Scientist: The surface this minibinder covers is a largely nonpolar stretch of helices and adjoining loops on a Mor transcription activator family protein from Neisseriaceae.

The target is: MGSKSRTNIKGDEVLTYIADKVTEVLNQRAVPKSVVAAAALAVSDGISETFGGQLIYFRIGHSNSSEERRLSIISDFETGNYSRGELASKYGISLQQVYRIFKSRLK

The starting binder is: PSPRDETQLAAFASAIVEEFARAFKGDPNTSERLRRYVREEGVSRAVARDAFDVALEAAADTRAEIGDNPNLAVMIRLLERMRRDVLN

Predicted complex (target, then binder):
């Protein structure tokens, strides 16, 4: 089975899982290995570009959907790995906006 | 399936994953770009359907491995929407 916790998987990590499974499915369908390898590199590069190279720091200006961002913020906070200040920095929003997300969840 | 179909299958499945990463980040134009790709590269409906099936199978395999996850649920929902938008 996988080596990672099922309860605390971030969006970029879920994408990595899916990308890895795409290569496995292509191999099962007997797509030539060189073609699968080229596809895997393209996916890796595209995911890296979309998430700004690394996802630990800033996500400034990346999302047009506040709902997807809100869910990611809630998920990250519930891992216990991020303070509210770190979430504000990671998602490129004010600390006040972070508190509003959790306040609305309670109400 | 021909060698060209296998190459297009892998390439389009990769494009689907890349575009749904952008959709997850809020990009509203992902289905339109995939439709344009299909038209411009001459991807048959059968190959396009197969590529979405690859992506959906990969998402299902991921769910089997990591369990239910809010990000995965959003991704599956986005992928199903993209499939409808591109194939219809």
């Amino acid at each position: 089975m996988g080596s990672k916790s099922r309860t605390n998987i971030k969006g970029d990590e879920v994408l990595t899982y899916i990308a890895d499974k795409v290569t496995e499915v292509l191999n099962q369908r007997a797509v030539p290995k060189s073609v699968v390898a080229a596809a895997a590199l393209a996916v890796s590069d595209g995911i890296s570009e979309t998430f700004g190279g690394q996802l630990i720091y800033f996500r400034i200006g990346h999302s047009n959907s506040s709902e997807e961002r809100r869910l990611s913020i809630i998920s990250d906070f519930e891992t216990g790995n991020y303070s509210r200040g770190e979430l504000a920095s990671k998602y490129g929003i004010s600390l006040q906006q972070v508190y509003r997300i959790f306040k609305s969840r309670l109400k | 399936p021909s060698p060209r179909d296998e190459t297009q299958l892998a390439a389009f499945a990769s494009a689907i994953v890349e575009e749904f990463a952008r959709a997850f980040k809020g990009d509203p134009n992902t289905s339109e770009r995939l439709r344009r790709y299909v038209r411009e590269e001459g991807v048959s409906r059968a190959v396009a359907r197969d590529a979405f099936d690859v992506a959906l199978e990969a998402a299902a395999d991921t769910r089997a491995e990591i369990g239910d996850n809010p990000n995965l649920a959003v991704m599956i929902r986005l992928l199903e929407r993209m499939r409808r938008d591109v194939l219809n």

Colleague: All structures and outcomes here are computed, with no measurements behind them. Each design modifies the best binder so far, the parent.

Scientist: Binder Val54 rests against target Val25, Leu26 and Arg29. Imagine a version differing only by V54R. How would its affinity compare?

Colleague: Predicted affinity is far lower, and no reliable pose emerges. A long, positive side chain probably fits poorly beside nonpolar residues and another arginine.

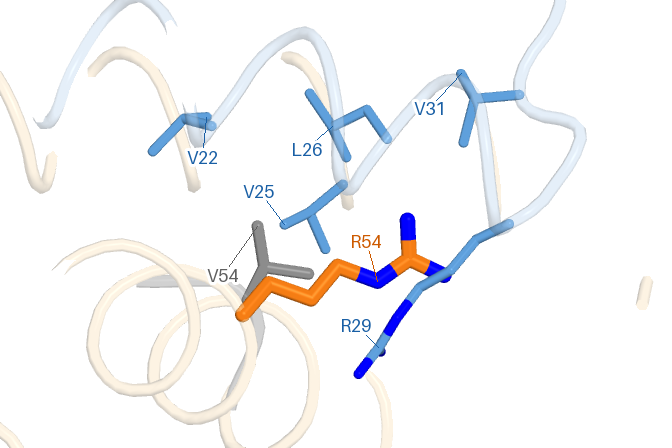
V54R overlaid on the parent's pose near target Val25, Leu26 and Arg29, with the old side chain gray, the new orange and target residues blue. These views use one predicted model apiece and draw its polar contacts as dashes; the description keeps to bonds found in a majority of the models.

Scientist: Binder Glu18 touches target Gly46, and binder Ile66 meets target Ile9 and Tyr17. Is E18L+I66E a stronger binder?

Colleague: No, it is predicted to be far weaker. Leu18 adds target Val43, while Glu66 keeps its neighbors and forms a salt bridge with target Arg6. Partly burying that charge may outweigh the gains, though the substitutions aren't separated.

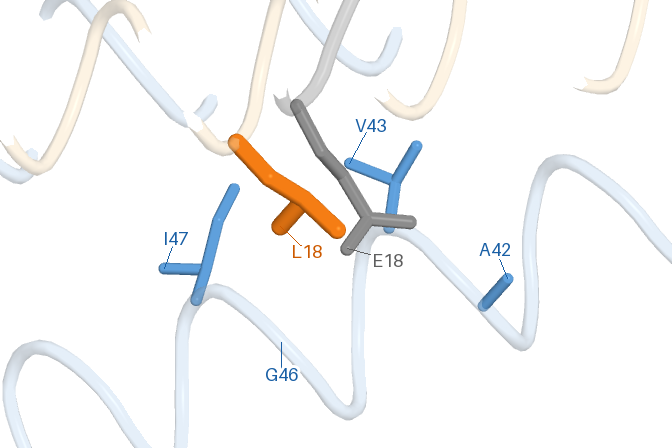
E18L beside target Ala42, Val43, Gly46 and Ile47.

Scientist: Binder Glu6, in helix 1, lies against target Pro32. What happens with E6L?

Colleague: Predicted affinity rises, making this the parent. Leu6 reaches target Val31 as well as Pro32, a nonpolar loop patch that likely suits leucine better than a carboxylate.

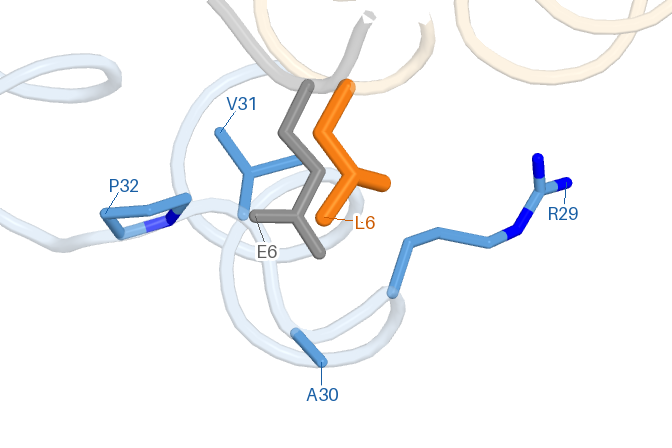
E6L beside target Val31 and Pro32.

Scientist: Binder Ser14 now only grazes target Ala39 and Val43. Does S14Y help or harm?

Colleague: It harms predicted binding. Tyrosine contacts target Val22, Leu26, Ala39, Ala40 and Val43 and hydrogen-bonds to Thr23, but binder Ala10, Val17 and Glu18 lose contacts. The ring may prop helix 1 away.

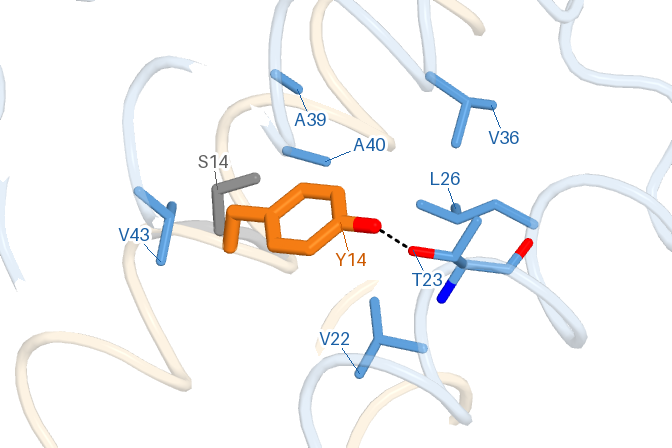
S14Y near target Thr23, Ala39 and Val43, with the parent overlaid on the new pose.

Scientist: Binder Phe20 touches target Leu15 and Ile18, binder Ala21 target Leu15 and Thr50, and binder Ala58 target Lys21 and Val22. Is the effect of F20N+A21P+A58S positive, negative or null?

Colleague: Strongly negative in the prediction, with no dependable pose. Proline could disrupt helix 1, and the others bring polar groups into the interface; any might contribute.

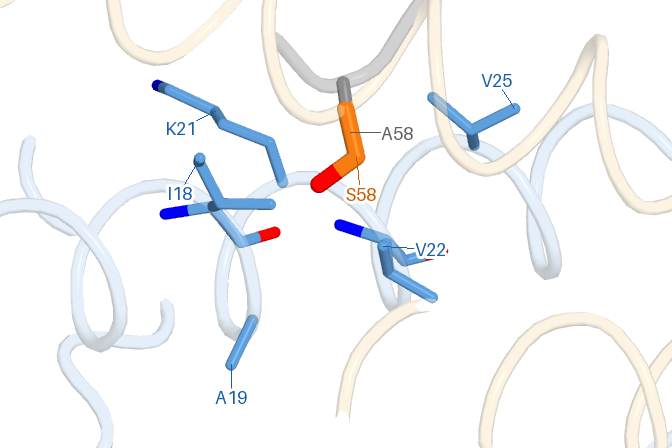
A58S overlaid on the parent's pose near target Lys21 and Val22.

Scientist: Binder Val54 currently touches target Val25 and Leu26. How would V54I compare?

Colleague: Its predicted affinity is lower. Isoleucine gains target Val22 and Arg29 but loses Leu26. Together with the arginine result, that suggests little room beyond valine.

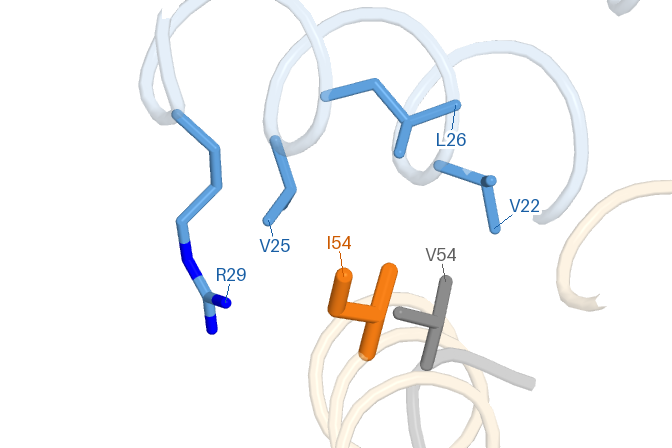
V54I among target Val22, Val25, Leu26 and Arg29.

Scientist: Binder Ala10 meets target Leu26, binder Ser14 skims target Ala39 and Val43, and binder Glu18 meets target Gly46. Is A10G+S14A+E18I stronger?

Colleague: Yes, it is predicted stronger and becomes the parent. Gly10 makes only glancing contacts, Ala14 settles on target Ala39, and Ile18 covers target Ala42, Val43 and Gly46. Binder Thr7 gains target Val35, while binder Leu9 moves from target Leu26 to Val31. Together, smaller residues and a nonpolar Ile18 may seat the helix more closely.

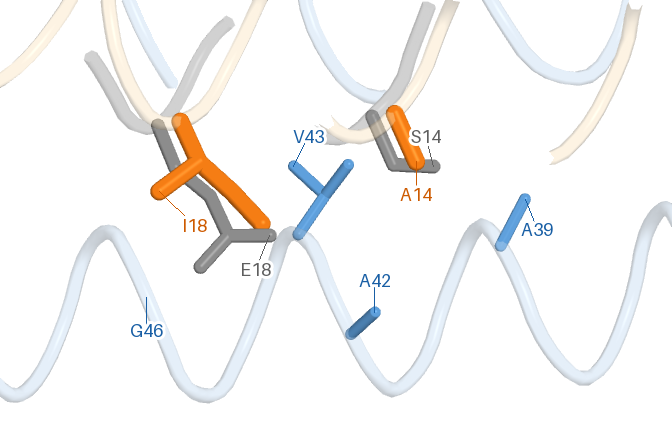
E18I and S14A beside target Ala39, Ala42, Val43 and Gly46.

Scientist: Binder Lys25 lies on target Thr50 and Phe51, and binder Asp50 brushes target Arg29. What happens with K25R+D50S?

Colleague: Predicted affinity holds steady, so the parent stays. Both keep their contacts, and arginine probably offers a stalk much like lysine's.

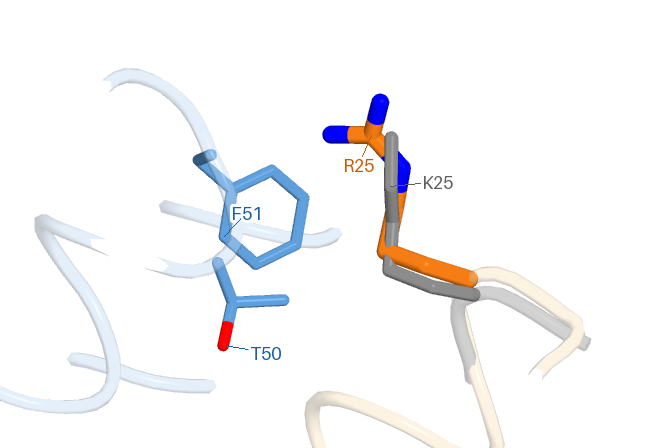
K25R beside target Thr50 and Phe51.

Scientist: Binder Ala46, Val74 and Asp85 make no lasting target contact. Does A46E+V74H+D85E help or harm?

Colleague: Neither, really, by prediction. The replacements also stay off the target, which likely explains it.

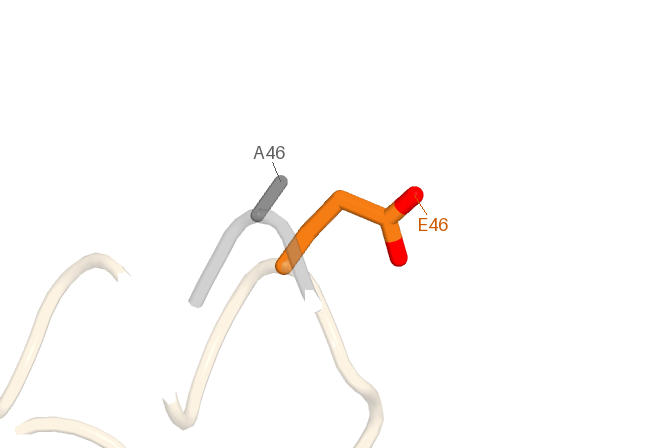
A46E, with no target residue close enough to draw.

Scientist: Binder Glu65 touches target Tyr17 and forms a salt bridge with target Lys21. Is E65I positive, negative or null?

Colleague: The computed effect is null. Isoleucine leans on Lys21, and binder Ile66 gains target Val14, though binder Leu6 loses target Pro32. New packing may offset the lost bridge.

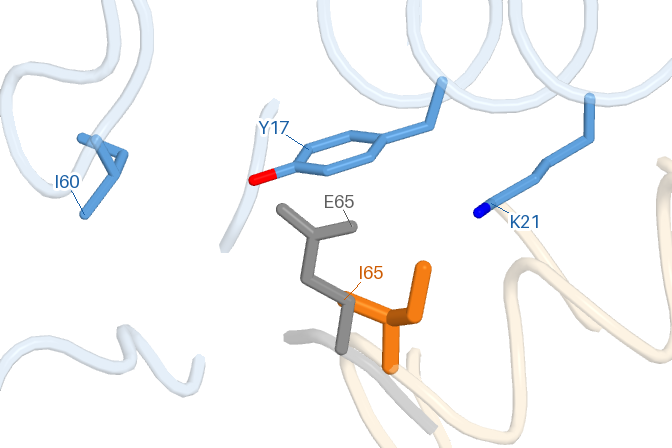
E65I beside target Tyr17 and Lys21.

Scientist: Binder Asp53 grazes target Arg29, binder Ala58 meets target Lys21 and Val22, and binder Met75 covers target Gly11, Val14 and Leu15. How would D53H+A58K+M75W compare?

Colleague: Expected affinity is far lower, without a credible pose. Lysine and tryptophan may overcrowd close-fitting sites, but no single substitution can be blamed.

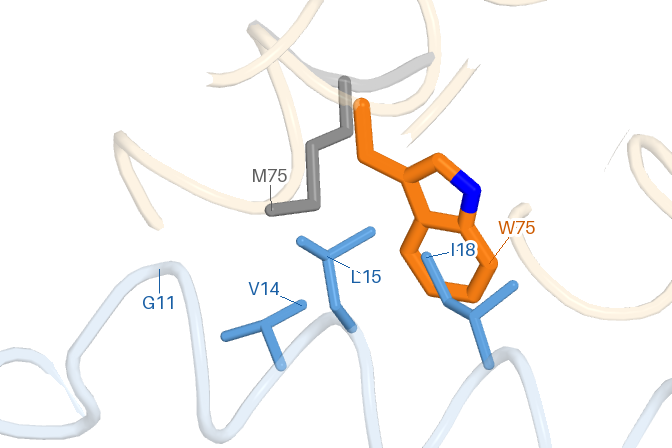
M75W overlaid on the parent's pose near target Gly11, Val14 and Leu15.

Scientist: Binder Glu57 touches target Val25 and pairs with target Arg29. Is E57V stronger?

Colleague: No, it is predicted to be equivalent. Valine keeps the Val25 contact, and binder Asp53 takes over the salt bridge, probably compensating.

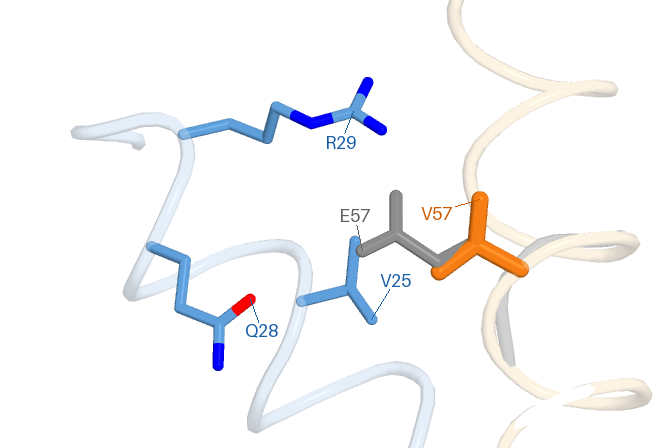
E57V beside target Val25, Gln28 and Arg29.

Scientist: Binder Val17 sits against target Val43. What happens with V17R?

Colleague: Predicted affinity falls sharply, and the pose becomes uncertain. This nonpolar site probably cannot accommodate a large, charged group.

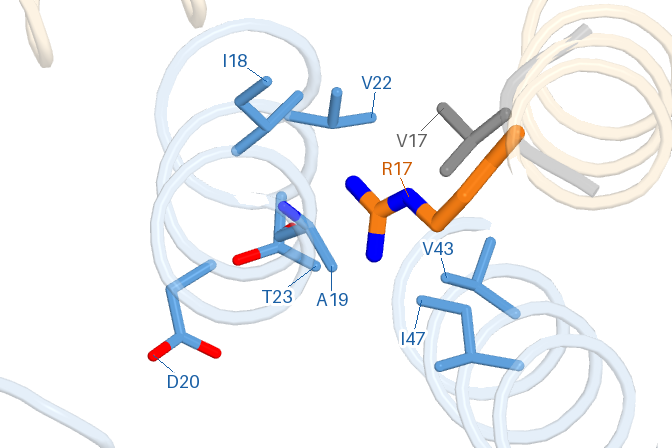
V17R overlaid on the parent's pose near target Ala19, Val22 and Val43.

Scientist: Binder Ala21 touches target Leu15, and binder Glu57 engages target Val25 and Arg29. Does A21L+E57W help or harm?

Colleague: It greatly harms modelled binding. Leu21 adds target Ile47. Trp57 keeps both neighbors without the salt bridge, and binder Val54 loses target Arg29. Excess bulk at either site is a plausible cause.

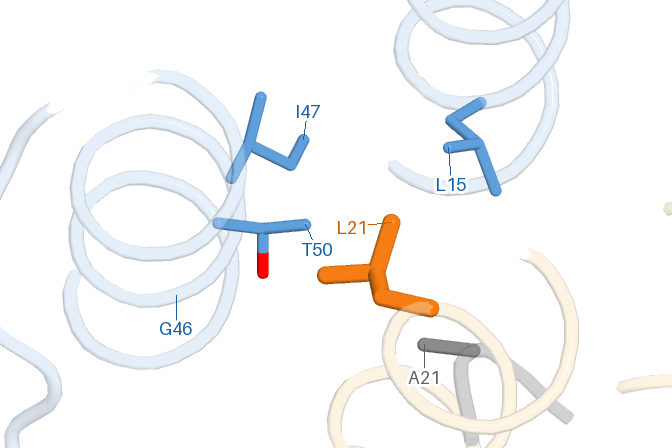
A21L beside target Leu15, Ile47 and Thr50.

Scientist: With binder Val17 on target Val43 and binder Ala21 on target Leu15, is V17L+A21L positive, negative or null?

Colleague: Negative, as computed. The leucines add target Val22 and Ile47 respectively, but binder Ile18 loses target Gly46. Both designs containing Leu21 fare worse, hinting that this position should stay small.

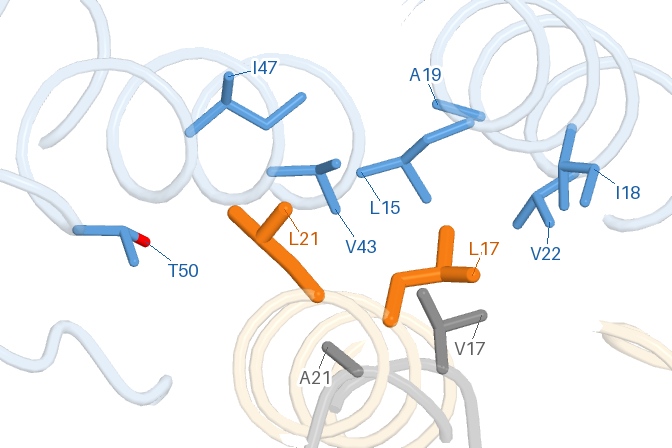
A21L and V17L among target Leu15, Val22, Val43 and Ile47.

Scientist: Binder Arg22 skims target Glu49 and Thr50, and binder Ala59 just reaches target Ile18. How would R22T+A59I compare?

Colleague: Predicted affinity is comparable. Thr22 contacts target Thr50 and Leu55, Ile59 meets target Ile18, and helix 1 gains target Phe58 and Ile60. Losing contact with target Ala42 and a hydrogen bond to target Ile9 may cancel those gains.

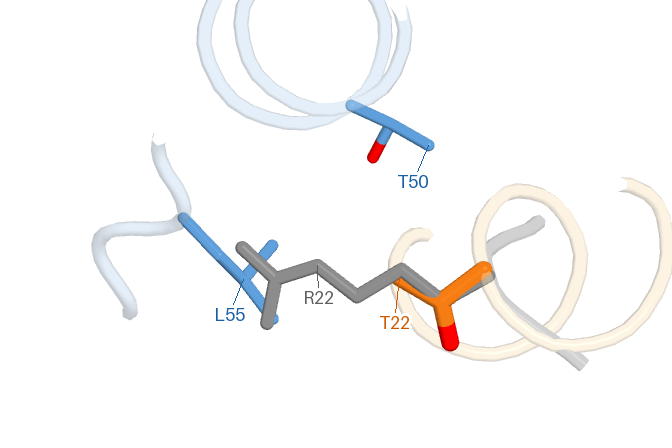
R22T near target Thr50 and Leu55, with the parent overlaid on the new pose.

Scientist: Binder Thr62 touches target Tyr17 and Ile18, while binder Ala64 has no consistent partner. Is T62L+A64W stronger?

Colleague: No, weaker in the prediction. Leu62 retains only Tyr17, and Trp64 finds no partner. Binder Asp61, Glu65 and Ile66 lose contacts, although helix 4 gains target Ile18. Leucine may disturb how helix 3 sits.

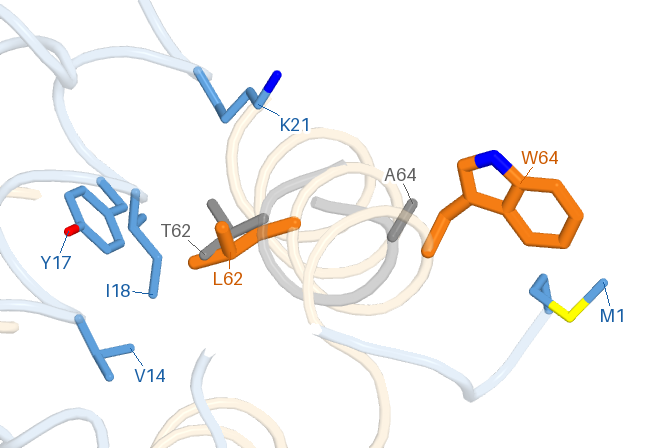
T62L and A64W with target Tyr17, Ile18 and Lys21.

Scientist: Binder Phe20 rests on target Leu15, and binder Ala58 on target Lys21 and Val22. What happens with F20S+A58G?

Colleague: Predicted affinity rises, and this becomes the parent. Both new residues touch the target only lightly. However, binder Thr62 gains a hydrogen bond to target Ile18's backbone, binder Leu72 reaches that same residue, and binder Glu65 adds packing against target Lys21. Removing bulk may let these neighbors approach, though neither substitution is isolated.

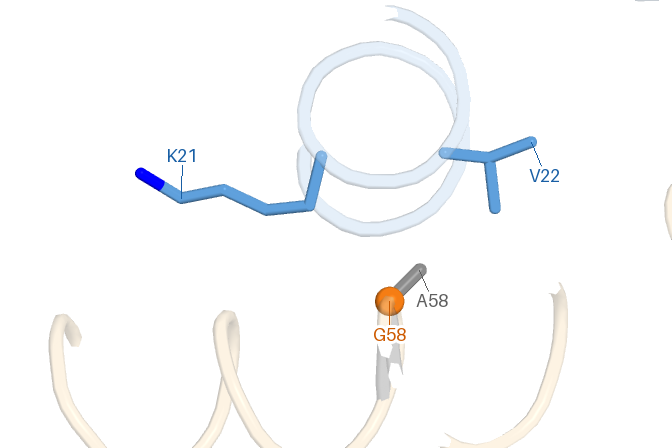
A58G near target Lys21 and Val22, with the parent overlaid on the new pose.

Scientist: Binder Gln8 has no stable target contact, and binder Val17 still meets target Val43. Does Q8D+V17L help or harm?

Colleague: Neither, in the prediction. Asp8 stays unengaged, while Leu17 spans target Ala19, Val22 and Val43. The pose shifts, with binder Ile18 losing target Gly46 and binder Ala21 losing target Leu15, apparently an even trade.

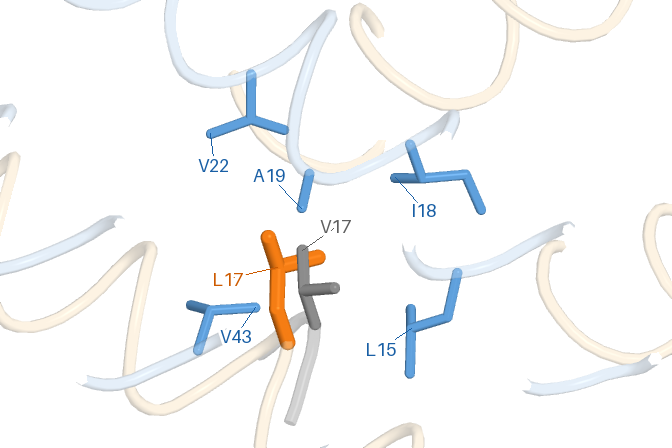
V17L beside target Ala19, Val22 and Val43.

Scientist: Which design is best overall?

Colleague: The one carrying E6L+A10G+S14A+E18I+F20S+A58G. It is predicted to bind far better than the start, with a confidently modelled interface.

Its sequence is: PSPRDLTQLGAFAAAIVIESARAFKGDPNTSERLRRYVREEGVSRAVARDAFDVALEGAADTRAEIGDNPNLAVMIRLLERMRRDVLN

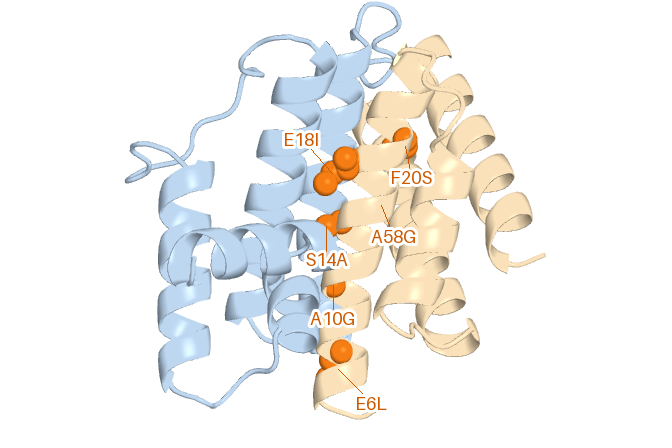
The final complex, with the target pale blue, the binder pale orange and side chains differing from the start as orange spheres.

Scientist: What does this target want from a binder?

Colleague: The predictions favor moderately sized nonpolar side chains: binder Leu6 on target Val31, binder Val17 and Ile18 around target Val43, and binder Val54 on target Val25 and Leu26. Binder Phe24, Ile66, Leu72 and Met75 cover the target's Ile9 to Ile18 stretch, supported by hydrogen bonds from binder Thr62, Asn69 and Asn71 to the target backbone. The salt bridges from binder Glu57 and Glu65 each appear replaceable.

They also favor small residues at binder positions 10, 14, 20, 21 and 58, although that evidence mostly comes from combined substitutions. They disfavor arginine at 17 or 54, isoleucine at 54, tyrosine at 14 and, less certainly, charge at 66 or proline within helix 1. Above all, they argue against bulk that gains contacts at its neighbors' expense.